# Antibody Fv substitutions against a Streptococcus bacteriocin immunity protein

Target, a bacteriocin immunity protein from Streptococcus: MDYSTIIDQLYNALLDKEVAGQPELYGICLQAKKELEQKEPENLVFTRFSRSLSWYLVCHKYQAPKSIIELAMAVEKIAQEYRSQVAWSQLLGSLFSRGRN

Starting Fv: VH: QVQLQESGPGLVKPSETLSLTCTVSGGSIKMLFTLLGWIRQPPGKGLEWIGSIPAVEITDYNPSLKSRVTISVDTSKNQFSLKMNSMTAADTAVYYCARERPVPGSNSSYSVIALFDYWGQGTLVTVSS VL: QSALTQPPSVSGAPGQRVAISCTGSSANTDSGRDVHWYQQLPRTAPKLLIYGNSKRPSGVPDRFSGSQSGTSASLVITGLQPEDEADYFCQSTEPDPWDRVFGTGTKVTVL

The two are predicted to dock like this:
Amino acid sequence: MDYSTIIDQLYNALLDKEVAGQPELYGICLQAKKELEQKEPENLVFTRFSRSLSWYLVCHKYQAPKSIIELAMAVEKIAQEYRSQVAWSQLLGSLFSRGRN
Amino acid sequence: QVQLQESGPGLVKPSETLSLTCTVSGGSIKMLFTLLGWIRQPPGKGLEWIGSIPAVEITDYNPSLKSRVTISVDTSKNQFSLKMNSMTAADTAVYYCARERPVPGSNSSYSVIALFDYWGQGTLVTVSS
Amino acid sequence: QSALTQPPSVSGAPGQRVAISCTGSSANTDSGRDVHWYQQLPRTAPKLLIYGNSKRPSGVPDRFSGSQSGTSASLVITGLQPEDEADYFCQSTEPDPWDRVFGTGTKVTVL
């Protein structure tokens, strides 16, 4: 999996003034950047990032800065490619079965 | 490719509850940027959005229908459903299910617009005694 | 709540250009409102034709184009063909409370 494009998009989102004005979004993006700097595996970094960002987007009716929407779309595309190699239904079932309010 | 198919009764008596199911094939509905929507079209008239649901089941309803409508999803069957109570002759329409996608708007602010990129064939629901 | 108003019908001969307006959406005054367009052939389901004002999905001929100016959007069909005879609907989304709103519909007749 090549994460170079979404890493660039993540760093650009951290520079977006509209993201900086949303502490929860900024925090989600910043955590992923920190994990990358700590040399954590990129697939795990973006799996955790996708879960946090997905919950934010659903709770806010997909109202977020354009840079965030584009980043989330790119991360979902990578996640689909990963799922075709792994039993995605098990992973997704775990995410949704936690019953976040 | 994604395909949607509506199923349910074509005839409903006044005051009864409509119950429709939409089955999605060719792709999972368990995706962040995928919602499922219900739209209806009275004979000879335009399109009316009834409501939409993402896989997380935080539903949006048309305000004029909200008190009568329940939309739900069963991701294990790749299905979603519509229930609409207190049916009247004015509710006679073709009912469509459709895949809904939020996409970025043309400006850089908080602008996300929803489109319906795949539609079922529609099912005529007649409300008659 | 907001209605999107379209002319009830437009017509043209084969090869001509027709335009359909979509007006009356309340949108941010600085950018206008993004609209999508659907083609509904007789006795069929609607099909996405144009999205984000002007983008064409794969498989849609380039004789279909869209644009937006202010609170009005336009769908243009050039080189009109008999198979273009259909109903055309615009659609937009209110940002709060995120209502999906369809236009009143336009019947295109090919003379």
């Amino acid at each position: 999996m090549d994460y170079s494009t979404i890493i660039d998009q993540l760093y650009n989102a951290l520079l977006d003034k509209e993201v900086a004005g949303q502490p929860e979004l900024y925090g989600i993006c910043l955590q992923a950047k920190k994990e990358l700097e700590q040399k954590e595996p990129e697939n795990l970094v973006f799996t955790r990032f996708s879960r946090s960002l997905s919950w934010y987007l659903v709770c806010h009716k997909y109202q977020a800065p354009k840079s965030i929407i584009e980043l989330a779309m790119a991360v979902e595309k990578i996640a689909q490619e990963y799922r075709s190699q792994v039993a995605w239904s098990q992973l997704l079932g775990s995410l949704f079965s936690r019953g976040r309010n | 490719q994604v395909q949607l198919q509506e199923s349910g009764p074509g005839l409903v008596k006044p005051s009864e509850t409509l119950s429709l199911t939409c089955t999605v094939s060719g792709g999972s509905i368990k995706m962040l940027f995928t919602l499922l929507g219900w739209i209806r079209q009275p004979p000879g008239k335009g399109l009316e959005w009834i409501g939409s649901i993402p896989a997380v089941e935080i539903t949006d309803y048309n305000p004029s229908l909200k008190s009568r409508v329940t939309i739900s999803v069963d991701t294990s069957k790749n299905q979603f459903s519509l229930k609409m109570n207190s049916m009247t002759a004015a509710d006679t329409a073709v009912y469509y299910c459709a895949r809904e996608r939020p996409v970025p708007g043309s400006n850089s602010s908080y602008s996300v617009i929803a489109l319906f990129d795949y539609w079922g064939q529609g099912t005529l629901v007649t409300v008659s005694s | 709540q907001s209605a999107l108003t379209q002319p009830p019908s437009v017509s043209g001969a084969p090869g001509q250009r027709v335009a359909i307006s979509c007006t009356g959406s309340s949108a941010n005054t600085d950018s206008g409102r993004d609209v999508h367009w659907y083609q509904q052939l007789p006795r069929t389901a609607p099909k996405l034709l144009i999205y984000g004002n002007s983008k064409r999905p794969s498989g849609v001929p380039d004789r279909f184009s869209g644009s937006q100016s202010g609170t009005s959007a336009s769908l243009v069909i050039t080189g009109l063909q008999p198979e273009d005879e259909a109903d055309y609907f615009c659609q937009s989304t209110e940002p709060d409370p995120w209502d999906r709103v369809f236009g009143t519909g336009t019947k295109v007749t090919v003379l």

Nothing was measured in a laboratory: every structure and outcome here was computed by a prediction model. Numbering is sequential along each chain, with H: marking the heavy chain, L: the light chain and no prefix the target.

## H:L32M/H:D60S

In the predictions, H:L32M/H:D60S appeared neutral for binding. It put a more flexible hydrophobic side chain in CDR-H1 and removed a negative charge from CDR-H2. Neither this variant nor the starting Fv could be placed reliably on the target, so there were no contacts to compare. The starting Fv remained the working design.

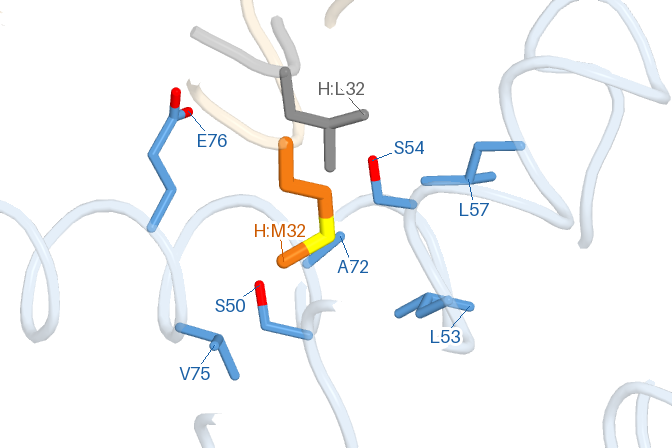
H:L32M near target L53, S54 and L57, with the old side chain gray, the new one orange and target residues blue. Here and below, any dashes link polar atoms that lie close in one sampled model; the description keeps to bonds found in a majority of the models.

## H:P104L/H:V112L

In silico, H:P104L/H:V112L lowered affinity and was dropped. Both leucines added bulk to CDR-H3, and one replaced a proline that restrained the backbone. With the binding position still uncertain, the cause was unknown.

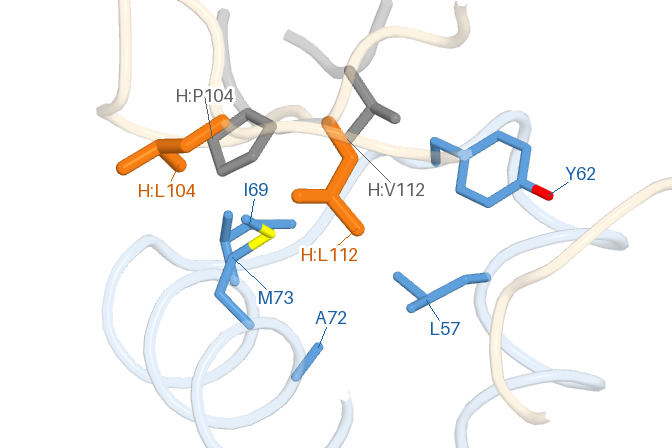
H:P104L/H:V112L with target Y62, I69 and M73, the old binder overlaid on the new pose.

## H:D60N/L:P95G

Relative to the working design, H:D60N/L:P95G made the predicted interaction neither stronger nor weaker. Removing a CDR-H2 charge and loosening the CDR-L3 backbone still gave no dependable pose, and neither change was kept.

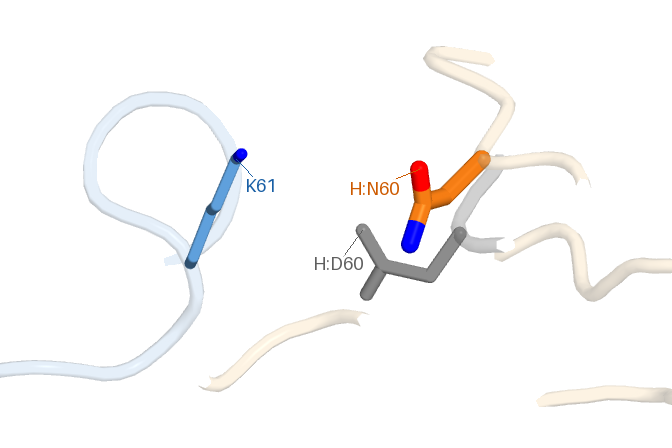
H:D60N beside target K61.

## H:F33Y/H:S109R

The affinity of H:F33Y/H:S109R was estimated to be lower than that of the working design. The variant added a hydroxyl to a CDR-H1 ring and a positive charge to CDR-H3. It was discarded, with no trustworthy contacts to explain the decline.

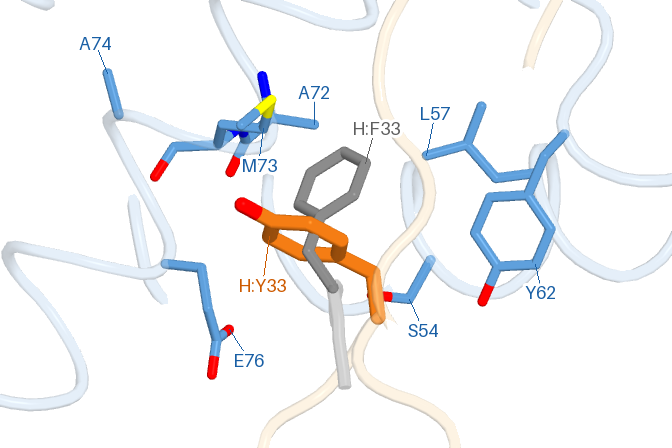
H:F33Y among target Y62, A72, M73 and E76, the old binder overlaid on the new pose.

## H:Y110E/L:P95K

H:Y110E/L:P95K appeared to leave predicted binding unchanged. An acid replaced an aromatic residue in CDR-H3 and a base entered CDR-L3, but the pose stayed unresolved and the working design stood.

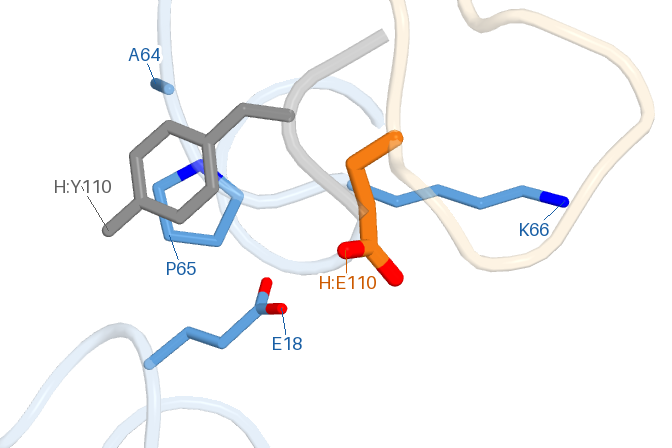
H:Y110E near target E18, A64, P65 and K66, the old binder overlaid on the new pose.

## H:K30G/L:W98F

In silico, H:K30G/L:W98F raised affinity and became the working design. The Fv now had a credible pose. L:F98, in CDR-L3, lay against K61 and Y62, while H:G30, in CDR-H1, made no consistent contact. The smaller ring may have fitted this target loop better, or glycine may have let CDR-H1 settle; the pair could not distinguish these explanations.

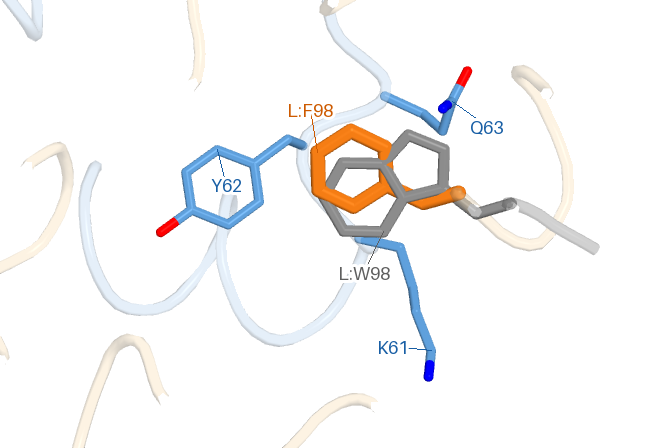
L:W98F with target K61, Y62 and Q63.

## H:F33L/H:Y110R

H:F33L/H:Y110R made the predicted interaction weaker and was not kept. H:F33 had packed against Y62, A72, M73 and E76, with a backbone hydrogen bond to E76, and H:Y110 had rested on A64 and P65. The variant had no reliable pose. Losing both rings may have removed too much packing surface from this design.

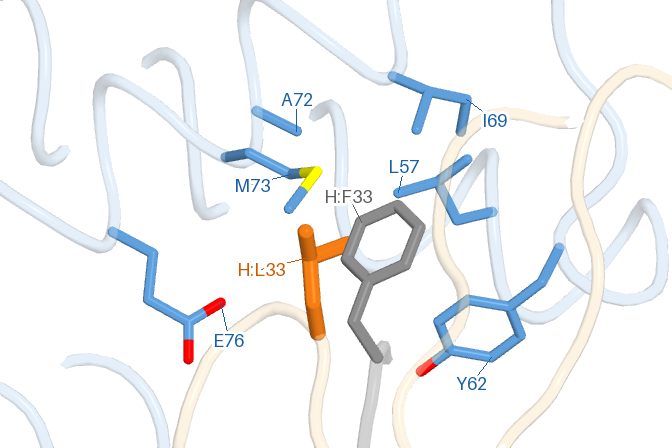
H:F33L among target Y62, A72, M73 and E76.

## H:Y110L/H:V112F

The affinity of H:Y110L/H:V112F was estimated to fall below that of the working design, which was retained. The variant removed the ring over A64 and P65 and enlarged H:V112, which had touched Y62 and I69. The pose again became uncertain, and neither CDR-H3 substitution could be blamed individually.

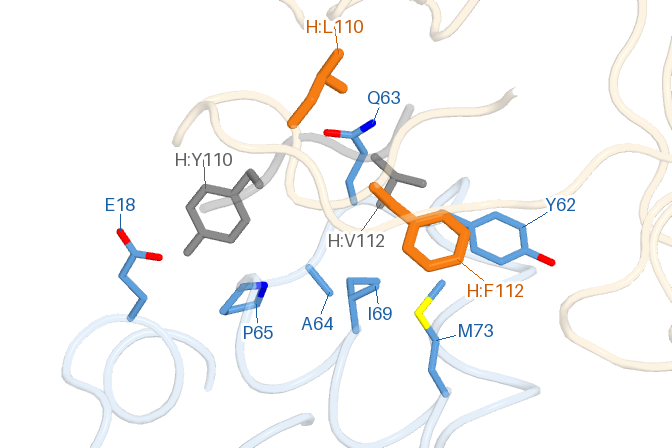
H:Y110L/H:V112F with target Y62, A64, P65 and I69, the variant overlaid on the earlier design's pose.

## H:P104W/H:G105Y

In the predictions, H:P104W/H:G105Y appeared neutral. In CDR-H3, H:P104 had contacted I69 and M73; tryptophan kept those partners, reached L57 and A72, and hydrogen-bonded to E76. However, H:Y105 only grazed I69, and the backbone hydrogen bond from H:G105 to K66 was gone.

The pose shifted too: CDR-H1 gained contacts with S50, L53 and S54 but lost others with L57, E76 and Q80. Gains and losses may have cancelled, and the working design stayed.

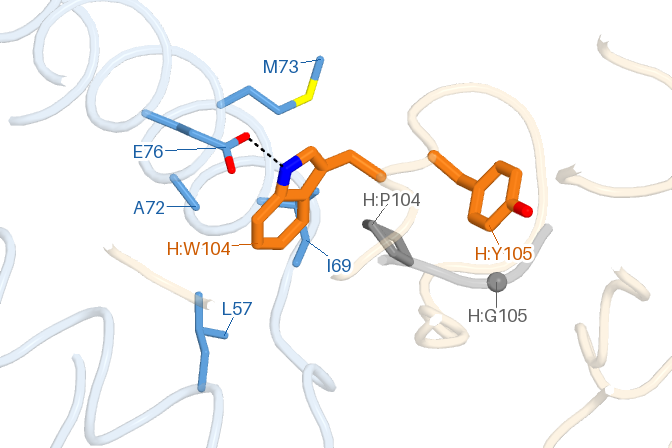
H:P104W/H:G105Y with target L57, I69, M73 and E76, the old binder overlaid on the new pose.

## H:T34S/H:L35W

In silico, H:T34S/H:L35W did not alter affinity and was set aside. In CDR-H1, H:T34 had brushed E76 and Q80, and serine brushed only E76. H:W35 turned a marginal contact with Y62 into packing and a hydrogen bond, and H:E57 gained a salt bridge to R100. Meanwhile, H:P102 lost Y62 and L:F98 lost K61, suggesting that the large ring displaced existing contacts as it made its own.

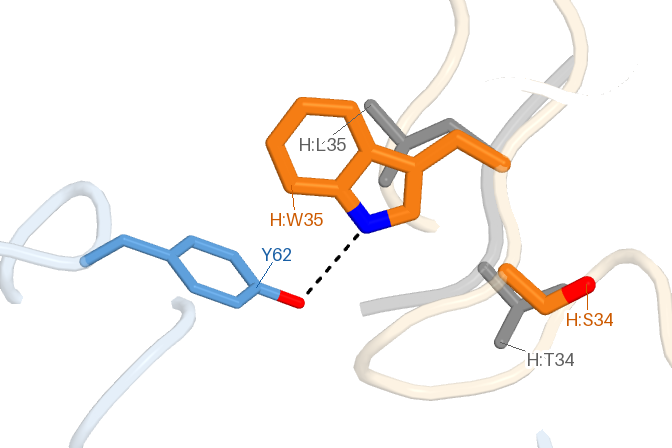
H:T34S/H:L35W with target Y62, the old binder overlaid on the new pose.

## H:L35E/L:P95Q

H:L35E/L:P95Q made the predicted interaction much weaker and was rejected. The original residues had only skimmed Y62 and Q63, respectively, yet the variant had no dependable pose. Such light contacts did not explain so large a loss. Possibly the charge at H:35 was poorly accommodated where leucine and tryptophan had been tolerated, or CDR-L3 changed shape without its proline.

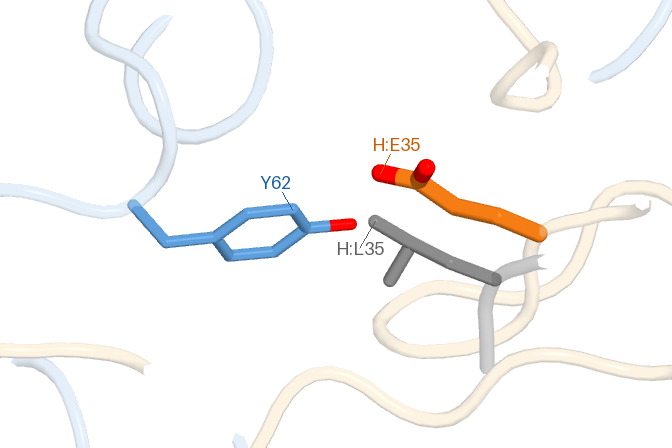
H:L35E beside target Y62.

## H:P102L/H:Y110R

The affinity of H:P102L/H:Y110R was estimated to be far higher, and it became the working design. H:L102 packed against Y62, as proline had. Where H:Y110 had rested on A64 and P65, arginine lay along Q63 and hydrogen-bonded to it and to the K61 backbone. Neighboring H:S111 gained hydrogen bonds to Q63 and the A64 backbone, while H:L32 lost L57.

A long hydrogen-bond donor plausibly suited the exposed polar groups of this target loop. Yet H:Y110R had scored a predicted loss alongside H:F33L, so its value may have depended on keeping that ring or on releasing the proline at H:102.

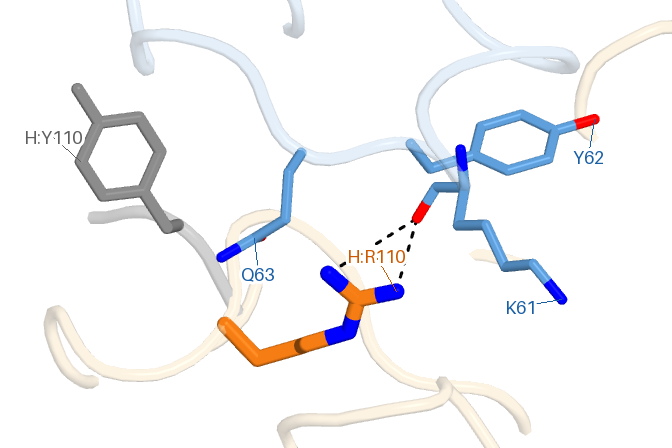
H:Y110R with target K61, Y62 and Q63, the old binder overlaid on the new pose.

## H:D60N/L:P97Q

In the predictions, H:D60N/L:P97Q appeared neutral and was not adopted. H:D60 had formed a salt bridge with K61, whereas asparagine made no lasting contact. In CDR-L3, L:Q97 hydrogen-bonded to K61, which proline had hardly reached. Either one polar partner compensated for the other or the salt bridge had contributed little.

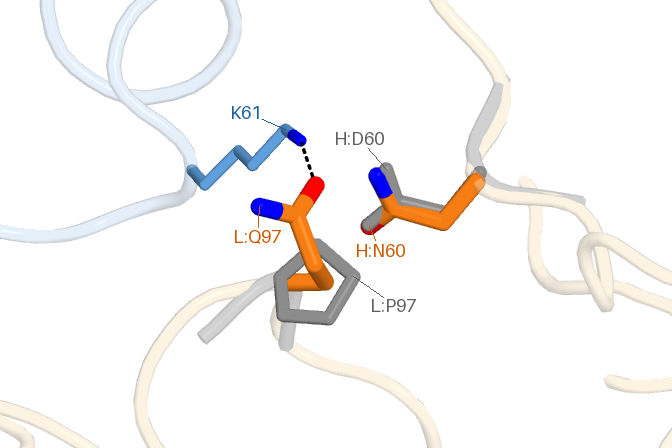
H:D60N/L:P97Q around target K61, the old binder overlaid on the new pose.

## H:L32H/H:D60W

In silico, H:L32H/H:D60W lowered affinity sharply and was discarded. Histidine kept the backbone hydrogen bonds to Y62 and E76 and added a hydrogen bond to S54, but lost leucine's packing against Y62. H:W60 traded the K61 salt bridge for packing against V58 and Y62, and L:D96 paired with K61 instead.

Elsewhere, H:P54 lost V58, and H:R110 and H:S111 each lost a contact with Q63. Since H:D60N/L:P97Q had tolerated losing the aspartate, likelier causes were tryptophan's bulk or histidine's polarity in a largely hydrophobic site.

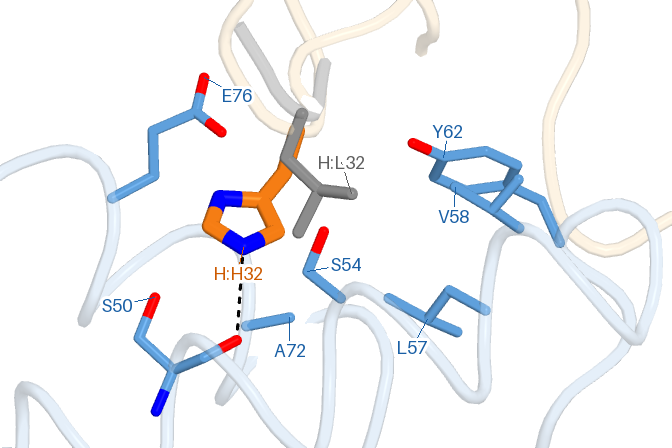
H:L32H among target S54, L57, Y62 and E76.

## H:F33L/H:V112F

Relative to the working design, H:F33L/H:V112F made the predicted interaction stronger and was carried forward. H:L33 gave up Y62 but kept A72, M73 and E76, including the backbone hydrogen bond. H:F112 extended valine's contacts with Y62 and I69 to L57, A72 and M73, and its backbone hydrogen-bonded to that of Y62. The pose shifted: H:M31 gained A79, H:L32 exchanged Y62 for L53 and A72, and H:P54 lost V58.

In effect, a ring moved from CDR-H1 to CDR-H3 over the same hydrophobic patch. Each substitution had belonged to an unfavorable pair earlier, so the smaller H:33 may have made room for the larger H:112, although the background had also changed.

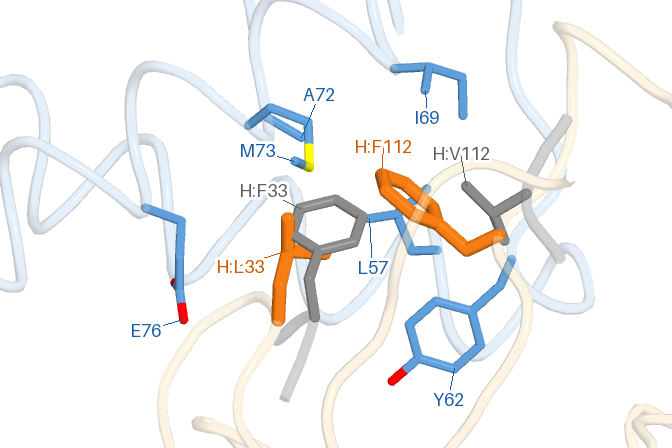
H:F33L/H:V112F with target L57, Y62, I69, A72 and M73.

## The resulting design

The best design combined H:K30G/H:F33L/H:P102L/H:Y110R/H:V112F/L:W98F. It had a confidently modelled interface and was predicted to bind far better than the starting Fv.

Final Fv: VH: QVQLQESGPGLVKPSETLSLTCTVSGGSIGMLLTLLGWIRQPPGKGLEWIGSIPAVEITDYNPSLKSRVTISVDTSKNQFSLKMNSMTAADTAVYYCARERLVPGSNSSRSFIALFDYWGQGTLVTVSS VL: QSALTQPPSVSGAPGQRVAISCTGSSANTDSGRDVHWYQQLPRTAPKLLIYGNSKRPSGVPDRFSGSQSGTSASLVITGLQPEDEADYFCQSTEPDPFDRVFGTGTKVTVL

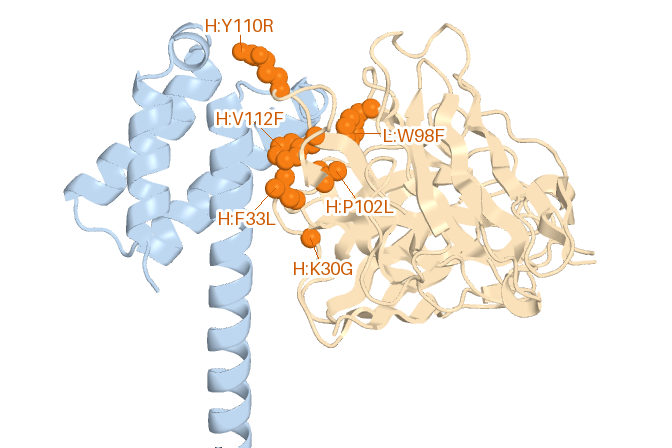
The final complex, with the target pale blue, the binder pale orange and side chains differing from the start as orange spheres.

## What this target wants from a binder

The predictions favored hydrophobic coverage of L57, Y62, I69, A72 and M73, with an aromatic ring at H:112 and nonpolar support from H:L33, H:L102 and H:P104. On the adjoining helical surfaces, H:L32 covered L53 and S54, H:V56 and H:I58 met W55, and H:M31 reached A79, Q80 and R83.

Around that patch, they favored polar partners. E76 accepted backbone hydrogen bonds from H:32 through H:34. H:R110 ended up forming a salt bridge with E18 and a backbone hydrogen bond with A64. K61 paired with acidic L:D96, beside L:F98, which packed against K61 and Y62.

The combinations most strongly disfavored were glutamate at H:35 with glutamine at L:95, and histidine at H:32 with tryptophan at H:60. Extra rings at H:35, H:104 and H:105 brought no predicted gain in the pairs tried. Because every variant changed two residues, these preferences apply to combinations rather than to single substitutions.